# Reshaping a minibinder against phosphoribosylanthranilate isomerase

The target is phosphoribosylanthranilate isomerase from Bacteriovoracales, or possibly one domain of it. The site is mostly loops, with a few helical residues, and mixes aromatic side chains with exposed arginines. The binder has 65 residues and presents two helices to this surface. Nothing here is measured: every structure and every effect on binding is computed.

Target: MRFVLEGIYDKRGFKFANEMAKGAYGFDFRPRSFNFIQGYVIEELLKESLLKLEDIIELHFENDAPFVVDSIIEQVAKIHPNIRINYGTSGLHTKEELERSGKPFSIIFDISDSQVYEKIQSHLCQSVVFLYDDIHQMAQQGQLNSFIVNFYTKVMSSKNEKFELGMKLNWDSNLSIGIIEQLDPDYIKFEISSQVERCYRNIDVPKLSEYFGATIKALAI

Starting binder: GDEEEIEELEEELEELEEVLEELAERIAEVADDPDGDREEYDNILEHYAAVVDRYIEVYAAKEAA

Co-folded model of the target and the binder:
Amino acid sequence: MRFVLEGIYDKRGFKFANEMAKGAYGFDFRPRSFNFIQGYVIEELLKESLLKLEDIIELHFENDAPFVVDSIIEQVAKIHPNIRINYGTSGLHTKEELERSGKPFSIIFDISDSQVYEKIQSHLCQSVVFLYDDIHQMAQQGQLNSFIVNFYTKVMSSKNEKFELGMKLNWDSNLSIGIIEQLDPDYIKFEISSQVERCYRNIDVPKLSEYFGATIKALAI
Amino acid sequence: GDEEEIEELEEELEELEEVLEELAERIAEVADDPDGDREEYDNILEHYAAVVDRYIEVYAAKEAA
């Protein structure tokens, strides 16, 4: 099981991801997000870091124009030219906009998005991320099994073995091993939030470690 | 801490939050525009970063009070 820490804004979160999340690092460039950062921040973090070729840097954008997106990718590539970069989207882009970008992307599954399956079927879509609390709610309503069958029918027959399933947890999610076993995700994703901070932009590393450890234990992974 | 000082710092934090929200909206509008002004984008980002630094500074002062 691979882990991704999202919303990294300083050395403390980056070090935690390096040591505990095993080299998957999420950075948020959405201006309205809680963890919004600028390009110089990711540049500083990467210059001081020893990264492996298997490490993944996820960059999260909204409807950003190419001059923004390309600038950030270029900064990362200057420091680590062979690192894998994953372009994350919150689903605000249309399928046409995502394909026009020409960049491989990951998408958060949103059942209310009329294009969700078309976006996932795109040859540029490398991964889909399910929100754990949404999946948990489906399971409580007796709908999870039929959802999984329908999802696999519509999507997975058109995807190769490199396509990945992710699941994003909240720190206070009501965790069930059965849900993880049924969906069988390739990775689990966490985001820095006020629940693991002392205050805005001040990560409480002991608390982050405690919540992460409790989550791993509850999921028997 | 001085209760009046803490209240003043809390009010400043609320004001800074509003400024961050306004700047974030401005940044998003420029960033979303394919013909967006790179210099304007960079200038607003610099202002945003300064406000974040101020917010962290004020919060630390409140906690010390």

Each mutant is made from, and compared with, the best design so far, which I call the template. Substitutions always refer to the binder.

## 1. R38L+Y41G

The binder with R38L+Y41G should bind the target far less avidly than the template, by prediction. Both original residues, on helix 2, lie against target F67, and Y41 also covers target V68. The mutant cannot be placed reliably. Glycine removes a whole ring and is a poor helix former, so I suspect it most, though the substitutions are not separated.

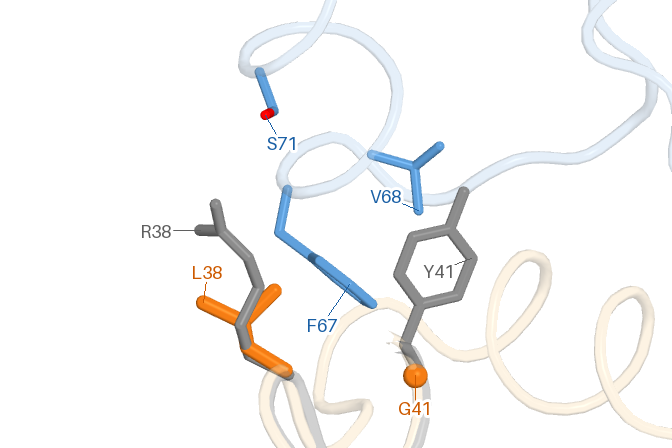
R38L+Y41G laid onto the template's pose near target F67, V68 and S71, with old side chains gray, new ones orange and target residues blue. The close-ups each come from a single predicted structure, whose polar contacts are dashed; the text goes by what most predictions agree on, which may be fewer bonds.

## 2. A24R

What A24R does to predicted binding is weaken it. The helix 1 alanine rests on target P31, and with arginine no dependable pose emerges. A long, positive side chain may be hard to accommodate here, next to target R32.

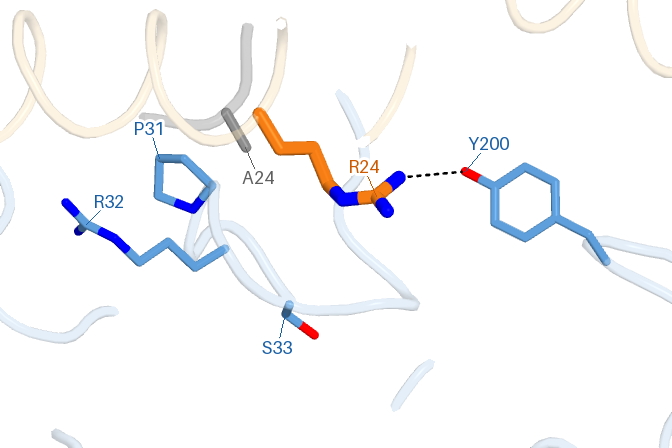
A24R with target P31, R32, S33 and Y200.

## 3. E25D+G36A

E25D+G36A is computed to give tighter binding to the target. The shorter acid keeps the helix 1 salt bridge to target R32, and binder A24 now reaches that arginine too. In the binder's loop, G36 only grazes target F67, whereas alanine sets a methyl against it. Either could account for the gain, and both enter the template.

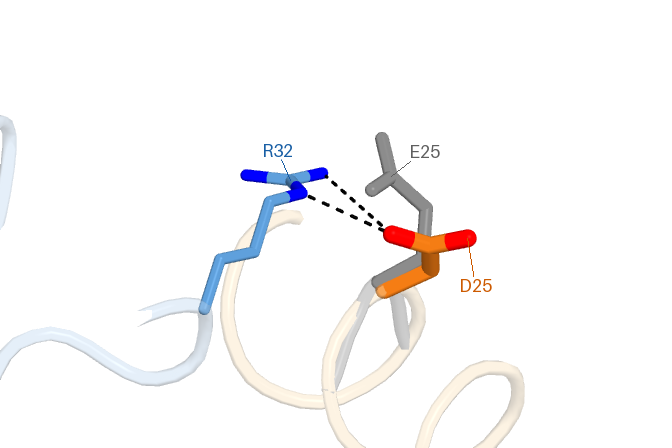
E25D with target R32.

## 4. A24R

Predicted binding with A24R worsens sharply on this template. The alanine now contacts both target P31 and R32, and arginine again leaves the docking uncertain. Presumably it disturbs that close approach.

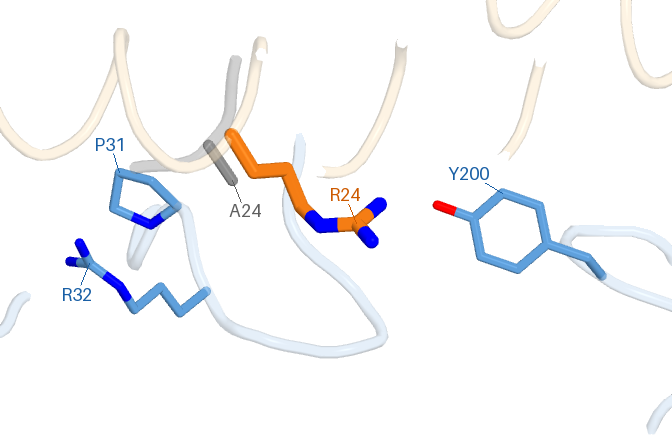
A24R with target P31, R32 and Y200.

## 5. Y48F+Y55F

The prediction is that Y48F+Y55F leaves binding about unchanged. The two helix 2 rings still meet target F36 and Y200, respectively, so their hydroxyls seem dispensable. Binder L20 picks up target Y200 and binder V52 picks up target R201, without evident benefit. The template stays.

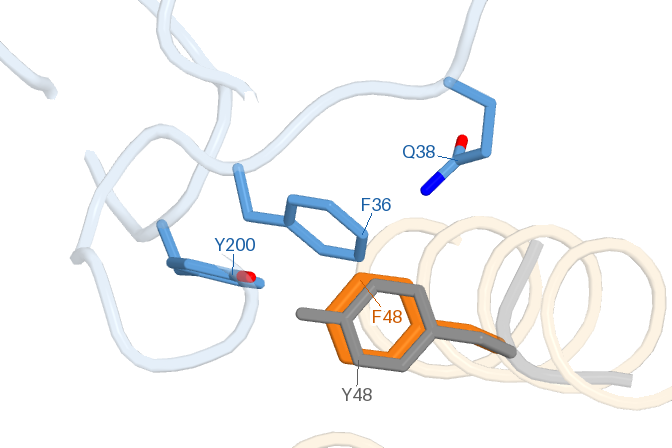
Y48F with target F36, Q38 and Y200.

## 6. A24G+A28V

The binder with A24G+A28V is expected to bind much less avidly than the template. These alanines sit a turn apart, both against target P31, and the mutant has no trustworthy pose. Glycine gives up a methyl, valine adds branched bulk, and both favor a helix less than alanine does. Either could spoil the fit.

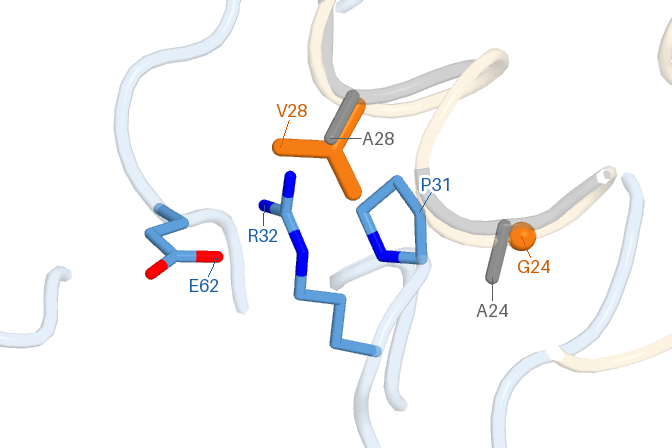
A24G+A28V laid onto the template's pose near target P31, R32 and E62.

## 7. D32A

What D32A does to modelled binding is strengthen it. At the end of helix 1, the aspartate only brushes target N63 and A65. Alanine is similarly peripheral, also skimming target D64, but binder P34 now settles onto target A65. I infer that removing a negative charge near target D64 lets the binder's loop come closer. D32A is carried forward.

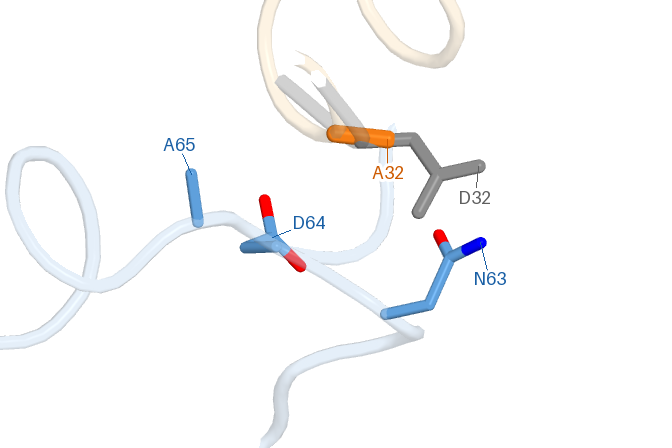
D32A with target N63, D64 and A65.

## 8. A24R+I56Q

Computed for A24R+I56Q: much weaker binding. The arginine keeps alanine's contacts with target P31 and R32 and hydrogen-bonds to target Y200. On helix 2, glutamine retains isoleucine's packing on target R201 and bonds to the Y200 backbone, while binder Y59 bonds to the backbone of target R198. Yet binder P34 leaves target A65. Extra hydrogen bonds need not pay, since polar groups must shed water to form them.

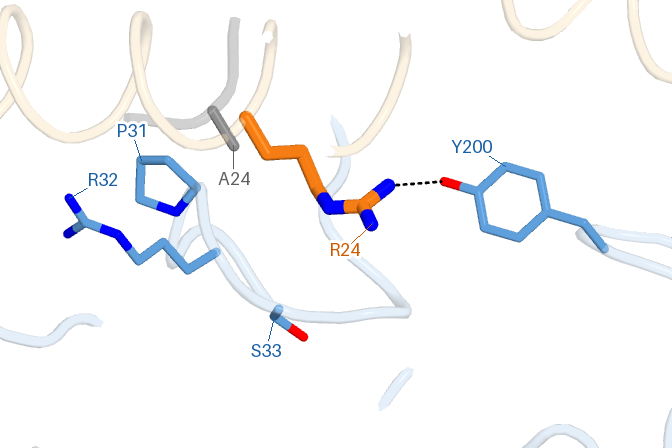
A24R with target P31, R32, S33 and Y200.

## 9. A24R+Y55H+Y59F

Predicted binding with A24R+Y55H+Y59F worsens greatly. The arginine trades target R32 for F36 and again bonds to target Y200. Binder H55 stays on Y200, and binder F59 adds target N202 to the tyrosine's contact with C199. Binder P34 and I56 lose target A65 and R201, respectively, which suggests poorer seating at both ends of the site.

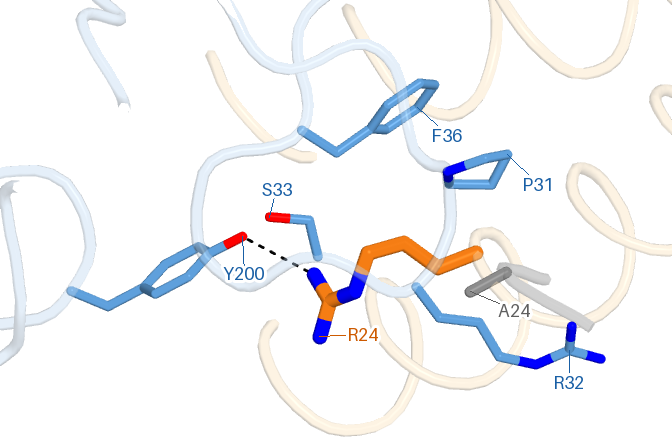
A24R with target P31, R32, S33, F36 and Y200.

## 10. D33L

The models suggest that D33L weakens binding severely. This loop aspartate lightly touches target A65 and F67. Leucine grazes only A65, and binder P34 loses its hold there. Such small contact changes hardly explain the size of the effect; perhaps the aspartate helps shape the binder's turn.

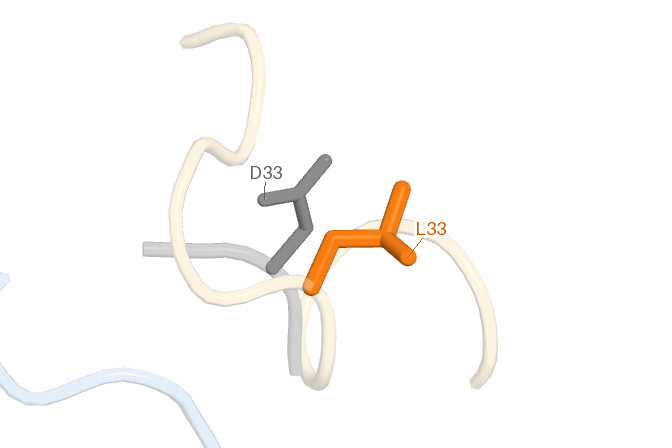
D33L, with no target residue close enough to be drawn.

## 11. A24R+Y55H

The binder with A24R+Y55H is predicted to bind far less avidly than the template. The arginine lies on target P31 and R32 and bonds to target Y200, which the histidine still touches. Binder P34 and I56 again lose their partners. The penalty therefore does not require Y59F, though histidine's share remains unknown.

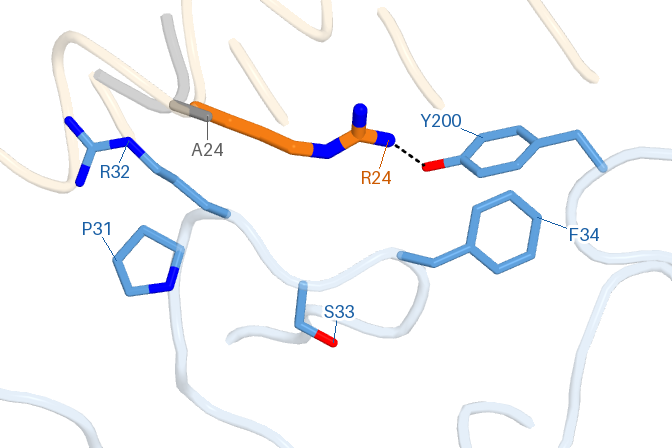
A24R with target P31, R32, S33, F34 and Y200.

## 12. L13M+Y48E+Y59F

What L13M+Y48E+Y59F does to computed binding is strengthen it. Binder position 13, on helix 1, has no lasting target contact before or after. Glutamate keeps the tyrosine's contact with target F36 and adds a hydrogen bond to target Q38. Binder L45 leaves F36 and gains a backbone hydrogen bond with Q38. Phenylalanine extends from target C199 to N202, and binder E63 forms a salt bridge with target R198.

An added acid plausibly suits this arginine-rich site, but no substitution can take sole credit. All three join the template.

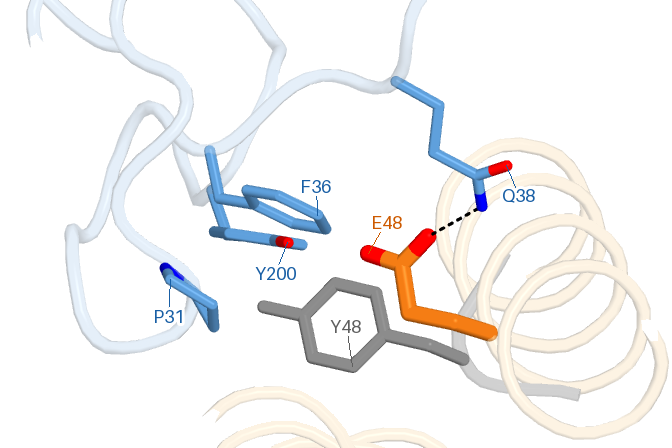
Y48E with target P31, F36, Q38 and Y200.

## 13. A31F+L45F+F59S

Computed for A31F+L45F+F59S: far weaker binding. In the template, binder A31 makes a backbone-to-backbone hydrogen bond with target A65, binder L45 engages target Q38, and binder F59 covers target C199 and N202. The mutant finds no convincing placement. The new rings may crowd the interface, while serine strips away packing surface.

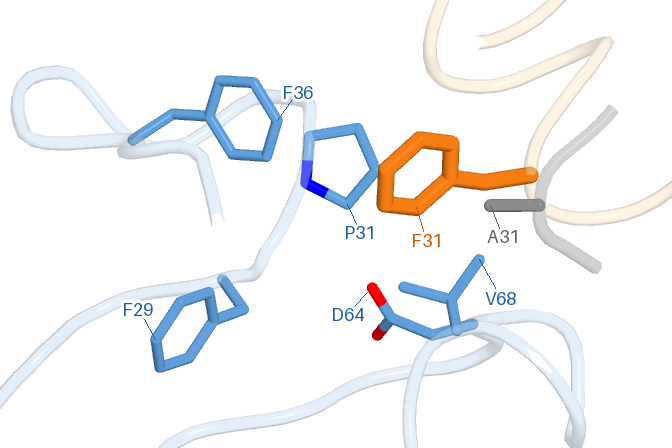
A31F with target F29, P31, F36, D64 and V68.

## 14. A24R+I56Q

Predicted binding with A24R+I56Q roughly holds this time. Where alanine touches target R32, arginine lies on target P31 and F36 and bonds to Y200, although it approaches the like charge of target R201. Glutamine swaps packing on R201 for hydrogen bonds to its backbone and to target N202. Binder L20 loses target Y200, while binder E17 and Y55 make new contacts with it.

The cost of this pair evidently depends on its surroundings; perhaps binder E48 now offsets the added charge. The template is unchanged.

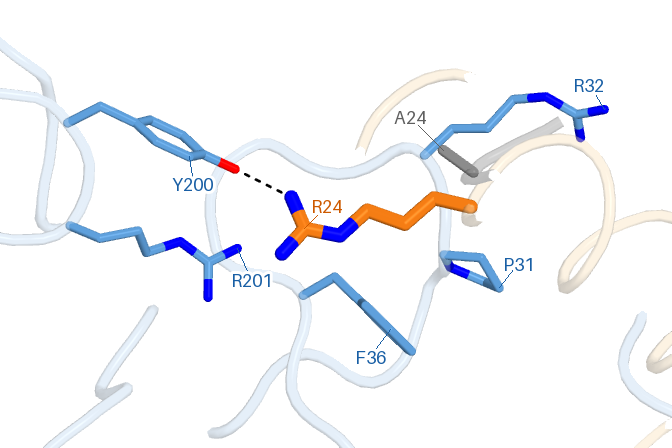
A24R with target P31, R32, F36, Y200 and R201.

## 15. I56Q

I expect from the models that I56Q alone leaves binding about the same. Hydrogen bonds to target N202 and the R201 backbone again replace isoleucine's packing, apparently an even trade. It follows that A24R is also roughly neutral in mutant 14. Isoleucine stays.

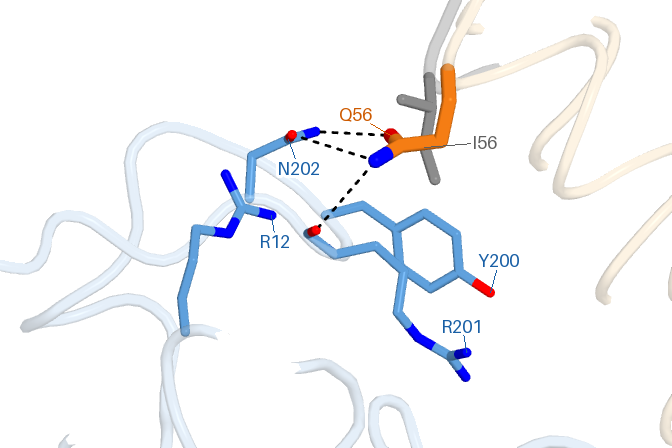
I56Q with target R12, Y200, R201 and N202.

## 16. A31E+E63W

The binder with A31E+E63W is modelled to bind much less avidly than the template. The pose changes: binder E31 has no stable contact, so the backbone bond to target A65 is gone. Tryptophan, unable to keep the salt bridge to target R198, lands on target M20, G213 and I216. Losing anchors at both ends probably releases the binder from its site.

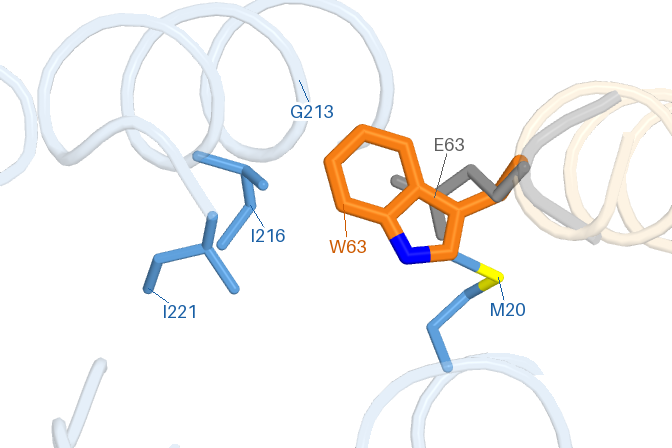
E63W near target M20, G213, I216 and I221, with the old binder laid onto the new pose.

## 17. A49P

What A49P does to predicted binding is weaken it. Both residues contact target Y40, so the contacts offer no explanation. Proline lacks an amide hydrogen and likely distorts the middle of helix 2.

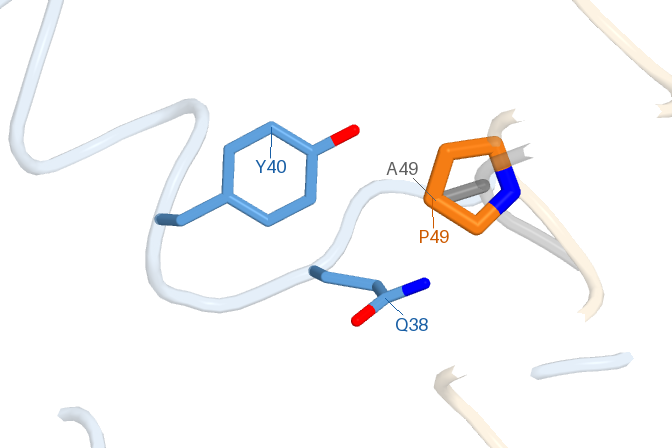
A49P with target Q38 and Y40.

## 18. R38W+E48W+E63I

Computed for R38W+E48W+E63I: weaker binding. Binder position 38 moves from target F67 to S71. Binder W48 keeps target F36 but gives up the hydrogen bond to Q38, and isoleucine forfeits the salt bridge to target R198. Binder L45 loses its backbone bond, and binder L20 and A49 lose target Y200 and Y40. The packing gained elsewhere apparently fails to compensate.

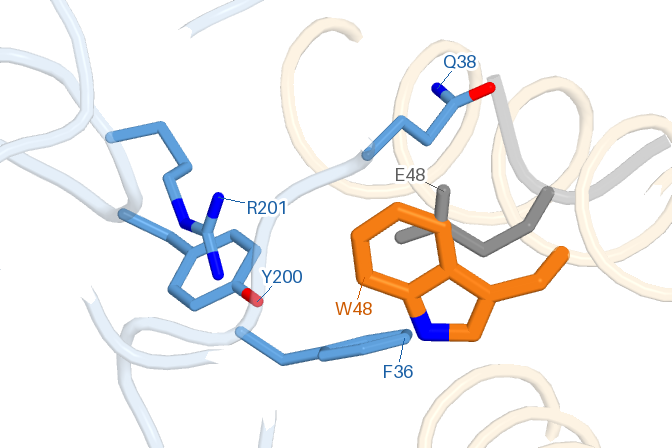
E48W with target F36, Q38, Y200 and R201.

## What the target wants

The best design is mutant 12, which carries L13M+E25D+D32A+G36A+Y48E+Y59F. It has a confidently modelled interface and is predicted to bind far better than the start.

Final binder: GDEEEIEELEEEMEELEEVLEELADRIAEVAADPDADREEYDNILEHEAAVVDRYIEVFAAKEAA

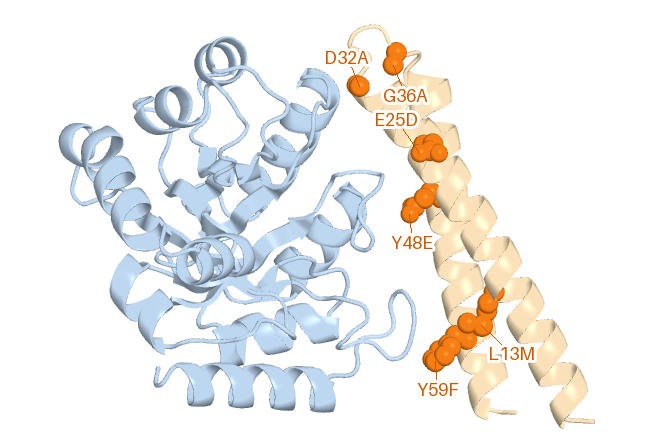
The whole final complex, target pale blue and binder pale orange, with side chains that differ from the start as orange spheres.

On helix 1, the predictions favor alanines at binder positions 24 and 28 against target R32 and P31, with I27 covering target P31 and F36. Binder A31 provides the backbone bond to target A65. Alanine is preferred to aspartate at binder position 32, but aspartate to leucine at 33. Binder A36, R38 and Y41 gather around target F67.

Along helix 2, the favored arrangement has binder L45 and E48 at target Q38, A49 at target Y40, and rings at binder positions 55 and 59 against the target's C199–N202 loop. Binder position 56 accepts isoleucine or glutamine. Acids at binder positions 25 and 63 pair with target R32 and R198.

The predictions argue against proline within helix 2, and against combinations that put glycine or extra bulk at packed positions or remove the charged anchors. Arginine at binder position 24 is predicted to be neutral at best, and added hydrogen bonds alone do not guarantee a gain in predicted binding.